The starting design is a nanobody modelled against TsaB, a tRNA threonylcarbamoyladenosine biosynthesis protein from Legionella. Every structure and outcome described here is computed, so nothing said about binding has been measured.

Target: MKLLALDTSTDRASIALSYHNQIETREHHDIRQHAQFLLPMVEELLSSCDLSIKQLDGVVFGRGPGSFTGLRIGCSVAKALAYAADLPLYPVSTLNAIAQKIWEKGLTNVLAVIDARMHELYWAEIIPGKPFQEYVSAAEKIQLSTNEKYILAGVGYEVYESALSLSIKQQIMKKETTYPEAASMLQLVLNNKIAAVDADEALPVYIRDDVTQK

Starting nanobody: QVQLVESGGGSVQAGGSLRLSCAASGSTVSDYIMGWFRQAPGKEREGVAALITFIGDAYYANSVKGRFTVSLDNAKNTVYLQMNSLKPEDTALYYCAAGRDDFPPPFSTELYDYWGQGTQVTVSA

Here is the predicted structure of the unmutated complex.
């Protein structure tokens, strides 16, 4: 399958393209620049592989949780690309992508986290082969469903990790700064873990607040 | 440091229109998330509209969508709130606010570091 993935859910944007059993990636830092550079980056990546958008089989995007501004940029670009070429859209959880990145080194239980600001974290307990739910809460409210060891993985959590309960701290065997990456989202779709949606169902997941869009 | 001054408030009959202005000094508004908030007597301050200036995206509360429009004039360093089809429930003190954190949704007051003093809007039946 020829898939284009993009993620703008944090201050690090990434895109990935699956083509001829290869994954090609690009990345950019600075949320303020994502809107200016995301589509040109996609065009450059496709051109470097001698592909047009019409030759793709689908578009993958990070649907959140994450940066409110970033998610809107990424979702809008993904929808525009899919509309232009009549492609299916694959919305991928950013927390799931963090776990997928960790699993490149072996399957393990992951406590995936993203700084949500205002003294809260977006988080999920991601256990291989099991469904997961996504939450937003203060670090001291995080609970795990097993007594097993977990990797704490994600971005921006360092300022809150001292607020984790003692029992949770004792279950963390390793901590890794791990961004949600377009390449990891692409891999989740290629492994048939993600269902396609129509453009009107391709929405960011904000978790925290209800906001009307223009 | 940015200083914000609202103007354009007043009294109007239901169905009427007003345009609020938020003039900024000390910094360029295009460096900020610009928000409009309102507070009616006995109620909590609520987000009305927001503009992420550097991408040009506007956001509205459900209660005002389709009636209110936020816009930016970079040359005057001023943000506007055009309020059409006004209703008595739009009666409130309207505040302009500026913040730099674009990660949370733009209607949380904690995002905004700089606030104006407010301008009163009164809509009579």
């Amino acid at each position: 399958m020829k898939l284009l993935a993009l993620d703008t859910s944090t201050d690090r944007a990434s895109i990935a393209l699956s083509y001829h059993n290869q994954i090609e990636t690009r990345e950019h830092h600075d949320i303020r620049q994502h809107a200016q550079f995301l589509l040109p980056m996609v065009e450059e990546l496709l051109s470097s592989c001698d592909l047009s958008i019409k030759q793709l089989d689908g578009v993958v995007f990070g649907r959140g949780p994450g940066s409110f501004t970033g998610l809107r940029i990424g979702c809008s670009v993904a929808k525009a690309l899919a509309y232009a070429a009549d492609l299916p859209l694959y919305p991928v959880s950013t927390l799931n992508a963090i776990a997928q990145k960790i699993w490149e080194k072996g399957l393990t239980n992951v406590l995936a986290v993203i700084d949500a600001r205002m003294h809260e974290l977006y988080w999920a307990e991601i256990i291989p082969g099991k469904p997961f739910q996504e939450y937003v809460s203060a670090a001291e409210k995080i609970q795990l469903s097993t007594n097993e060891k977990y990797i704490l993985a994600g971005v921006g959590y360092e300022v809150y990790e001292s607020a984790l309960s003692l029992s949770i701290k004792q279950q963390i065997m390793k901590k890794e700064t791990t961004y949600p990456e377009a390449a990891s989202m692409l891999q989740l779709v290629l492994n048939n873990k993600i269902a396609a949606v129509d453009a009107d169902e391709a929405l960011p997941v904000y978790i925290r607040d209800d906001v009307t869009q223009k | 440091q940015v200083q914000l001054v609202e103007s354009g408030g007043g009294s109007v009959q239901a169905g009427g229109s007003l345009r609020l202005s938020c003039a900024a000094s000390g910094s360029t508004v295009s460096d900020y998330i610009m928000g409009w908030f309102r507070q009616a007597p006995g109620k909590e301050r609520e987000g009305v509209a927001a503009l992420i200036t550097f991408i040009g995206d506007a956001y509205y509360a459900n209660s005002v969508k389709g009636r209110f429009t936020v816009s930016l004039d970079n040359a005057k360093n001023t943000v506007y709130l055009q309020m059409n089809s006004l209703k008595p429930e739009d009666t409130a003190l309207y505040y302009c606010a500026a913040g730099r954190d674009d990660f949370p949704p733009p209607f949380s007051t904690e995002l905004y570091d700089y606030w104006g003093q407010g301008t009163q809007v009164t809509v009579s039946a």

Residues are numbered sequentially along each chain, without an antibody numbering scheme. The binder's CDR3 lies across the target's Gly66 to Thr69 segment, where binder Asp102 and Phe103 make backbone hydrogen bonds. Binder Asp101 forms a salt bridge with target Arg117. From CDR2, Phe54 rests against target Arg32, Ile55 against Ile73, and Tyr59 against Phe68, Arg72 and Val211, while the framework reaches the target's C-terminal tail. This design is the first baseline, and any variant that outranks the baseline replaces it.

## Variant 1: four CDR3 positions

D101G+D102M+F103Y+P105L ranks far worse. The mutations remove the charge that pairs with target Arg117 and alter three side chains that meet target Ile31, Ser67 and Phe68. No reliable binding arrangement emerges, and the loss cannot be assigned to one mutation.

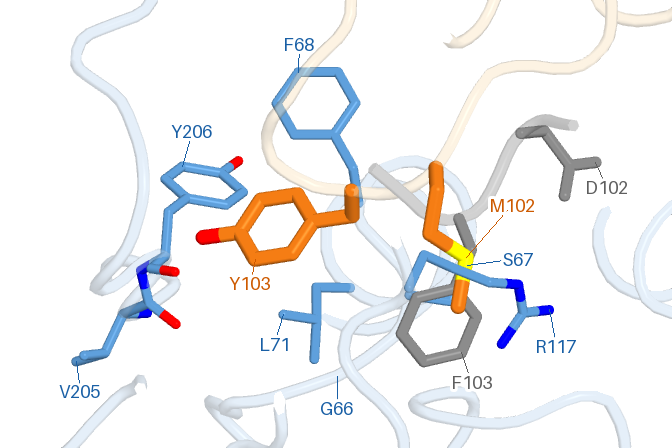
F103Y and D102M, overlaid on the baseline pose near target Ser67, Phe68 and Arg117, with old side chains gray, new ones orange and target residues blue. In every panel, a dashed line is a polar contact in that particular model; the description keeps to bonds found in a majority of the models.

## Variant 2: threonine at 106

P106T ranks worse. Binder Pro106 lies against the ring of target Phe68, and with threonine there the binder's placement becomes uncertain. Proline may offer both a nonpolar surface and a constraint on the loop's shape.

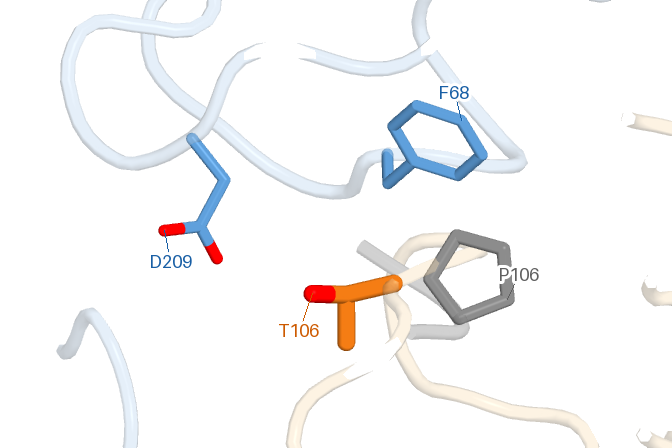
P106T, overlaid on the baseline pose beside target Phe68 and Asp209.

## Variant 3: histidine at 106

P106H also ranks worse, again without a dependable model of the complex. Histidine's aromatic ring might seem a partner for target Phe68, but like threonine it adds polarity and frees the backbone. Both results suggest that proline itself matters, and Pro106 stays.

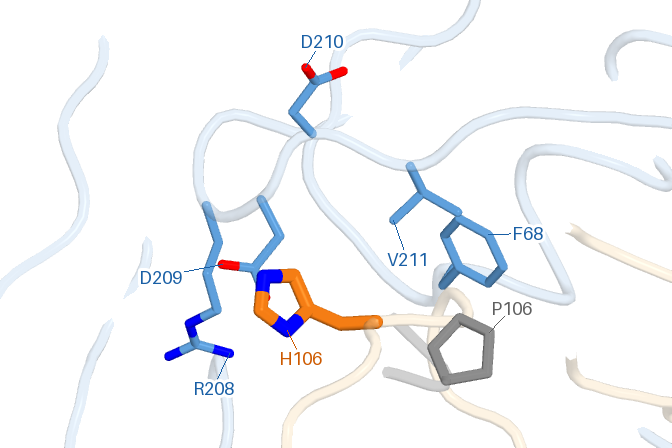
P106H, overlaid on the baseline pose near target Phe68, Arg208 and Val211.

## Variant 4: tryptophan at 103

F103W ranks better and becomes the baseline. Binder Phe103 contacted target Gly66, Ser67, Ile114 and Arg117. Tryptophan keeps Ser67, Arg117 and the backbone hydrogen bond to Phe68, and now reaches Thr10 and Asp11. It also hydrogen-bonds to Asp11, which phenylalanine, lacking an indole NH, cannot do through its side chain. That fit apparently outweighs the hydrogen bonds lost from binder Tyr59 to target Arg72 and from the backbone of binder Tyr60 to target Thr212.

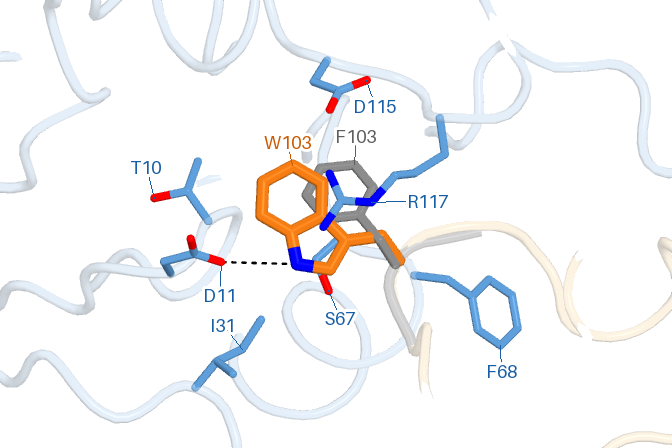
F103W among target Thr10, Asp11, Ser67 and Arg117.

## Variant 5: CDR1 and CDR3

D31E+W103Q+P105S+E110M ranks far worse. In the baseline, the binder's Asp31 backbone bonds to target Arg32, Pro105 touches Phe68 and Glu110 touches Met118. The variant has no well-defined docking position. Glutamine can donate a hydrogen bond but lacks the broad face of Trp103, which is one possible cause among several.

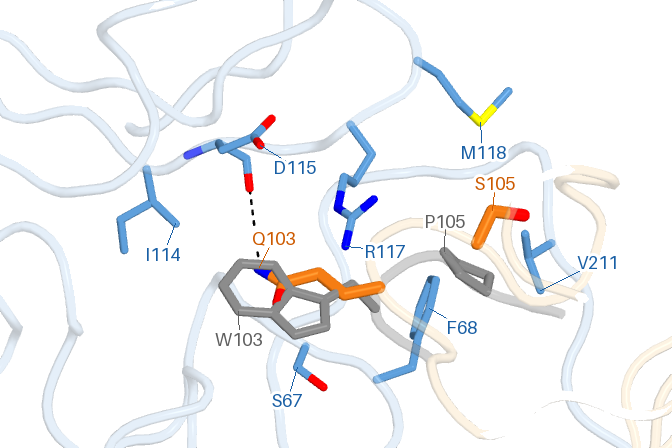
W103Q and P105S near target Ser67, Phe68, Arg117 and Met118.

## Variant 6: positions 101, 103, 104 and 107

With D101P+W103I+P104F+F107D, the design ranks far worse and cannot be placed reliably. The new side chains can form neither the salt bridge to target Arg117 nor the hydrogen bond to Asp11. A charge also replaces the ring that lay against target Thr212. These effects cannot be separated.

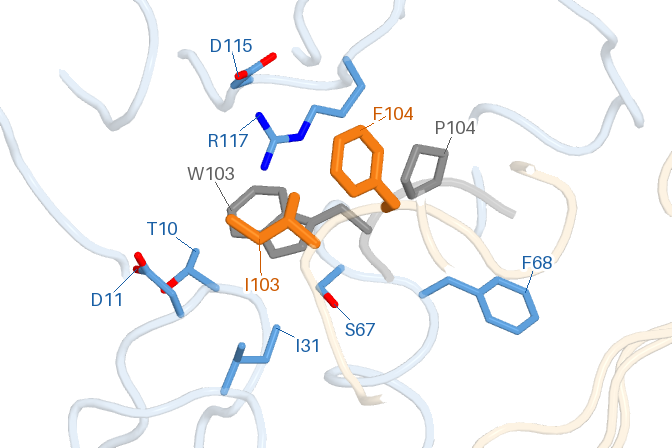
W103I and P104F near target Asp11, Phe68 and Arg117.

## Variant 7: CDR2 and CDR3

I55Q+Y59L+D102T+P104G ranks better, and all four mutations join Trp103 in the new baseline. Binder Gln55 keeps isoleucine's contact with target Ile73 and adds a hydrogen bond to the Thr69 backbone. Leu59 gives up tyrosine's hydrogen bonds to target Asp210 and Gln213 but lies against both Phe68 and Arg72.

Binder Thr102 retains the backbone bonds to target Thr69, adds one to Ser67, and contacts Ile31 and Arg32. Gly104 loses most of proline's contact with target Arg117 and Met118, while binder Pro105 moves from Phe68 to Met118. The added hydrogen bonds may help, but no single mutation can take the credit.

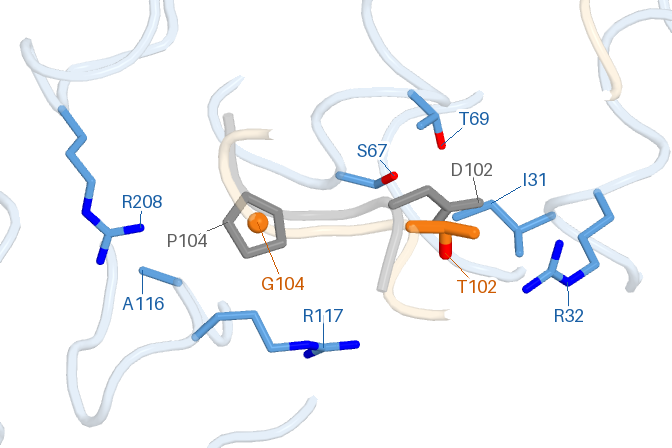
D102T and P104G near target Ile31, Arg32, Thr69 and Arg117.

## Variant 8: serine at 111

L111S ranks worse. Binder Leu111 only grazes target Met118, and serine makes no lasting contact. Binder Ser108 loses its hold on Met118 as well, although Trp103 gains target Gly66. Leucine may support this end of CDR3 more than its slight contact suggests.

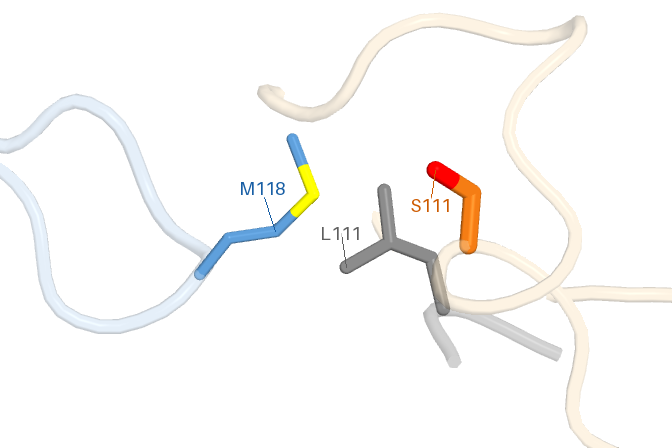
L111S beside target Met118.

## Variant 9: valine at 54

F54V ranks far worse. Binder Phe54 lies against target Arg32, and aromatic rings suit arginine's long chain and flat, charged tip. The shorter valine hardly reaches it. Binder Gln55 also loses its bond to target Thr69, and Thr102 its contacts with Ile31 and Arg32, so the ring probably helps seat both loops.

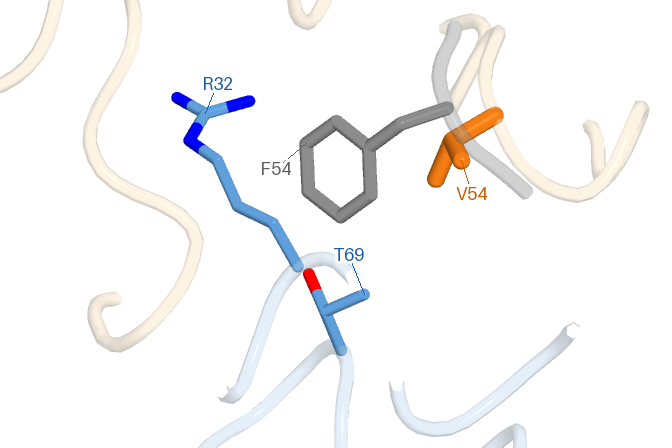
F54V near target Arg32 and Thr69.

## Variant 10: serine at 99

G99S leaves the ranking about the same. Neither glycine nor serine at this CDR3 position touches the target consistently, so the small side chain seems to be tolerated without adding anything. The baseline keeps Gly99.

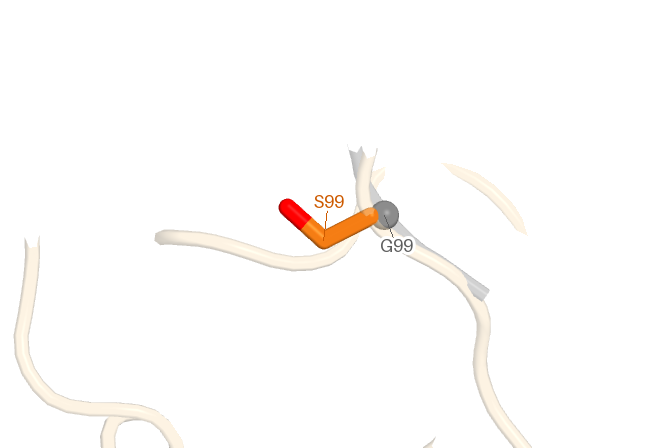
G99S, with no target residue close enough to be drawn.

## Variant 11: isoleucine at 102

T102I ranks far worse. Isoleucine keeps the backbone bonds to target Ser67 and Thr69 and even adds one to Phe68, while trading contact with Arg32 for Thr69. Nearby, however, binder Gln55 loses its bond to Thr69, and Trp103 loses both its bond to Asp11 and its contact with Ile31. Exchanging a hydroxyl for a bulkier nonpolar group appears to unsettle the neighbours.

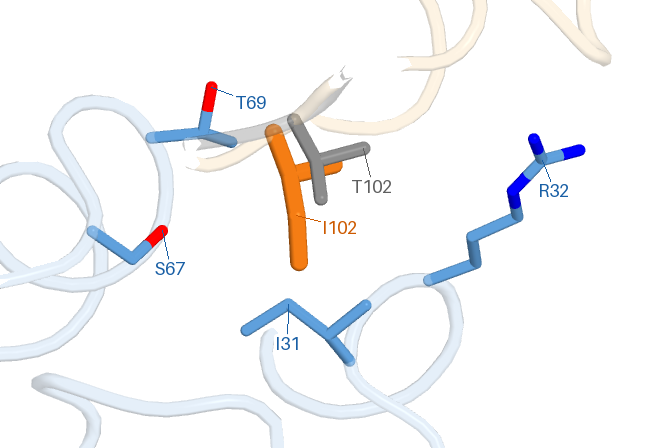
T102I among target Ile31, Arg32, Ser67 and Thr69.

## Variant 12: serine at 59

L59S ranks worse. Binder Leu59 covers target Phe68 and Arg72, whereas serine only brushes them. A new hydrogen bond from the binder's Ala58 backbone to Arg72 does not appear to make up for the lost nonpolar contact.

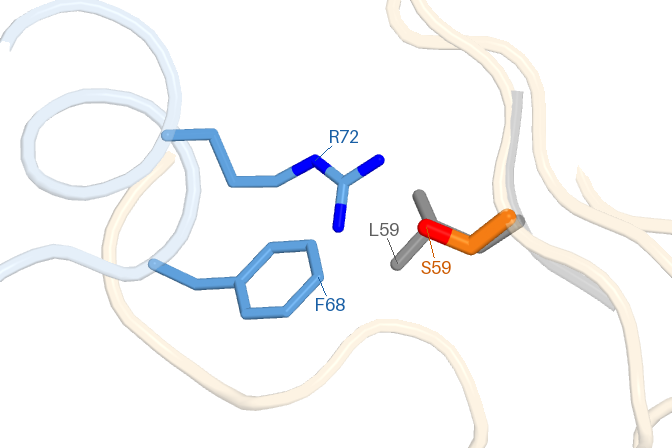
L59S beside target Phe68 and Arg72.

## Variant 13: positions in all three CDRs

The combination D31E+F54I+L59I+T102I ranks far worse. Binder Glu31 keeps the backbone bond to target Arg32, and Ile59 still meets Phe68 and Arg72, but Ile54 has no stable contact where phenylalanine met Arg32. The hydrogen bonds from binder Gln55 and Trp103 to target Thr69 and Asp11 disappear, as with T102I alone. Positions 54 and 102 are therefore the likeliest causes.

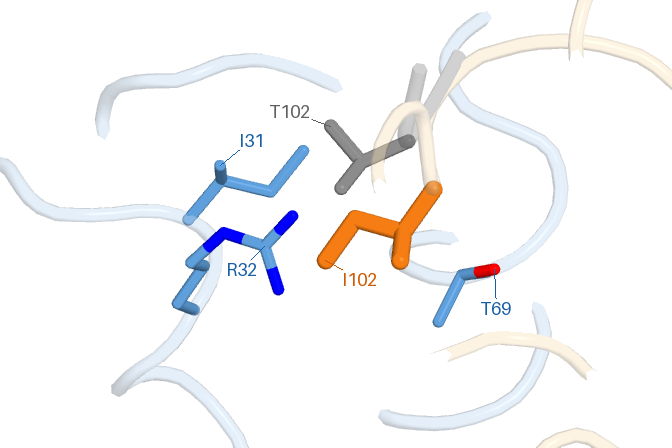
T102I near target Ile31, Arg32 and Thr69.

## Variant 14: positions 54, 59, 101 and 110

F54W+L59Q+D101Y+E110L ranks far worse and yields no trustworthy complex. It enlarges the ring beside target Arg32, puts a polar group by Phe68, removes the charge facing Arg117 and changes a contact with Met118. With so much altered, it cannot show whether tryptophan alone would suit position 54.

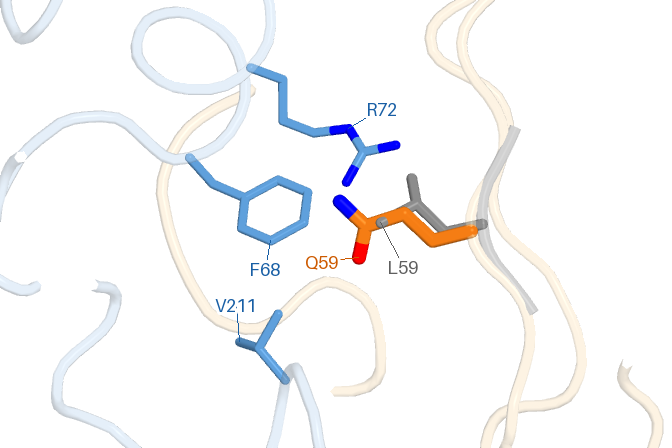
L59Q, overlaid on the baseline pose near target Phe68, Arg72 and Val211.

## Variant 15: positions 100, 102, 105 and 106

R100P+T102D+P105G+P106V ranks far worse, with the binder's position unresolved. In the baseline, these residues meet target Arg32, Thr69, Met118 and Phe68, respectively. Adding one proline and removing two may reshape CDR3, and the loss of Pro106 echoes variants 2 and 3. Aspartate at 102 was compatible with the starting interface.

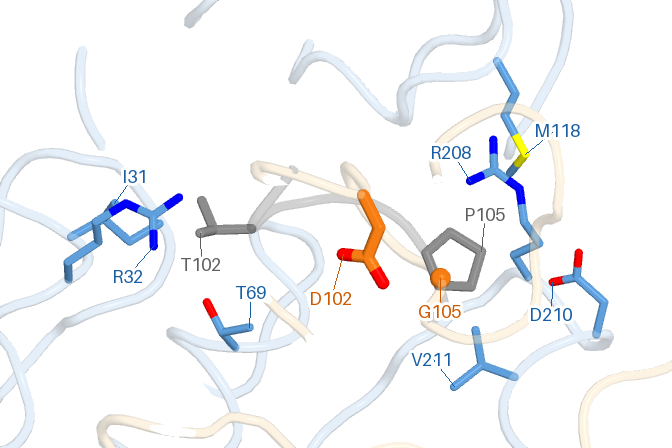
T102D and P105G, overlaid on the baseline pose near target Arg32, Thr69 and Met118.

## Variant 16: positions 59, 103, 105 and 110

L59Y+W103F+P105G+E110G ranks far worse, and its docking is uncertain. Two mutations restore starting residues, giving up the indole that bonds to target Asp11. The glycines remove side chains that touch target Met118 and may loosen CDR3. Since Tyr59 and Phe103 were accommodated at the start, the glycines or the changed surroundings probably contribute.

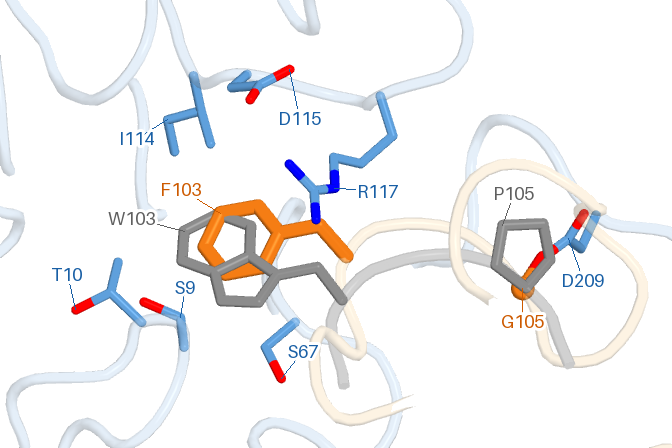
W103F and P105G near target Thr10, Ser67, Ile114 and Arg117.

## Variant 17: positions 52, 57, 59 and 102

I52V+D57E+L59A+T102S ranks far worse, although the salt bridge from binder position 57 to target Arg72 and the backbone bonds from position 102 survive. Val52 loses target Phe68, Glu57 and Ala59 no longer lie against Arg72, and Ser102 loses Ile31 and Arg32 while gaining Thr69. Taken together, the changes suggest that polar bonds alone do not replace close side-chain contact.

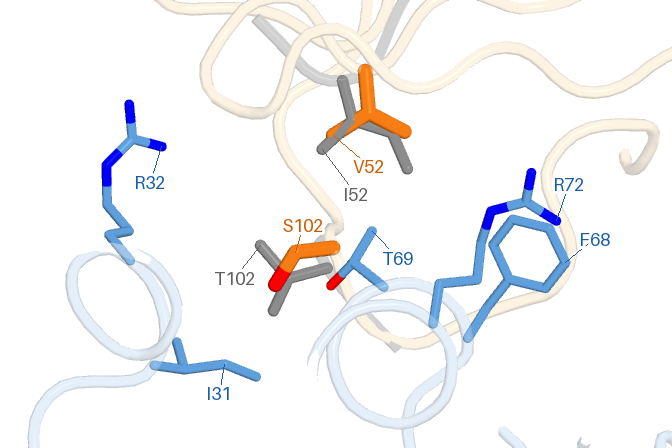
T102S and I52V near target Ile31, Arg32, Phe68 and Thr69.

## Variant 18: phenylalanine at 59

L59F ranks worse. The ring still contacts target Phe68 but loses leucine's contact with Arg72. Alongside L59S, this suggests that shape matters as well as nonpolar character in this baseline.

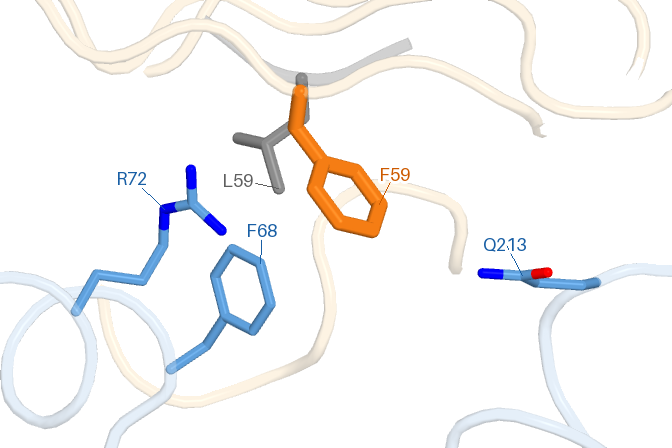
L59F near target Phe68, Arg72 and Gln213.

## The resulting design

The best design is variant 7, which carries I55Q+Y59L+D102T+F103W+P104G relative to the start. It ranks far better than the starting design, and its interface is predicted with moderate confidence.

Final nanobody: QVQLVESGGGSVQAGGSLRLSCAASGSTVSDYIMGWFRQAPGKEREGVAALITFQGDALYANSVKGRFTVSLDNAKNTVYLQMNSLKPEDTALYYCAAGRDTWGPPFSTELYDYWGQGTQVTVSA

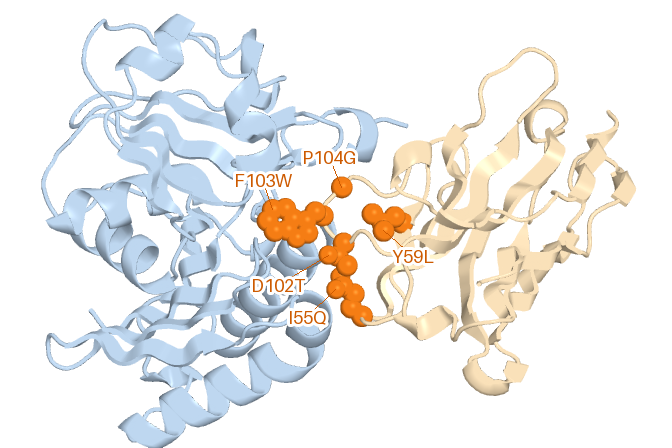
The whole final complex, with the target pale blue, the binder pale orange and the side chains that differ from the start as orange spheres.

## What the target wants from a binder

The predictions favor a CDR3 whose backbone bonds to target Ser67, Phe68 and Thr69. At binder position 103 they favor tryptophan, which fills the space between target Thr10, Ser67, Ile114 and Arg117 and hydrogen-bonds to Asp11. Beside it, the small, polar Thr102 is preferred to isoleucine, and Pro106 is preferred against target Phe68.

In CDR2, the models favor the aromatic Phe54 against target Arg32 and the medium-sized, nonpolar Leu59 across Phe68 and Arg72. Binder Gln55 adds a hydrogen bond to target Thr69, and Asp57 and Asp101 pair with Arg72 and Arg117, though none of these three was tested alone.

The predictions argue against shrinking binder positions 54, 59 or 111, adding nonpolar bulk at 102, putting phenylalanine at 59 or replacing Pro106. They also argue against rewriting several of the CDR3 contacts from 101 to 106 at the expense of Asp101, Trp103 or Pro105, since every variant that did so lost a reliable fit to the target.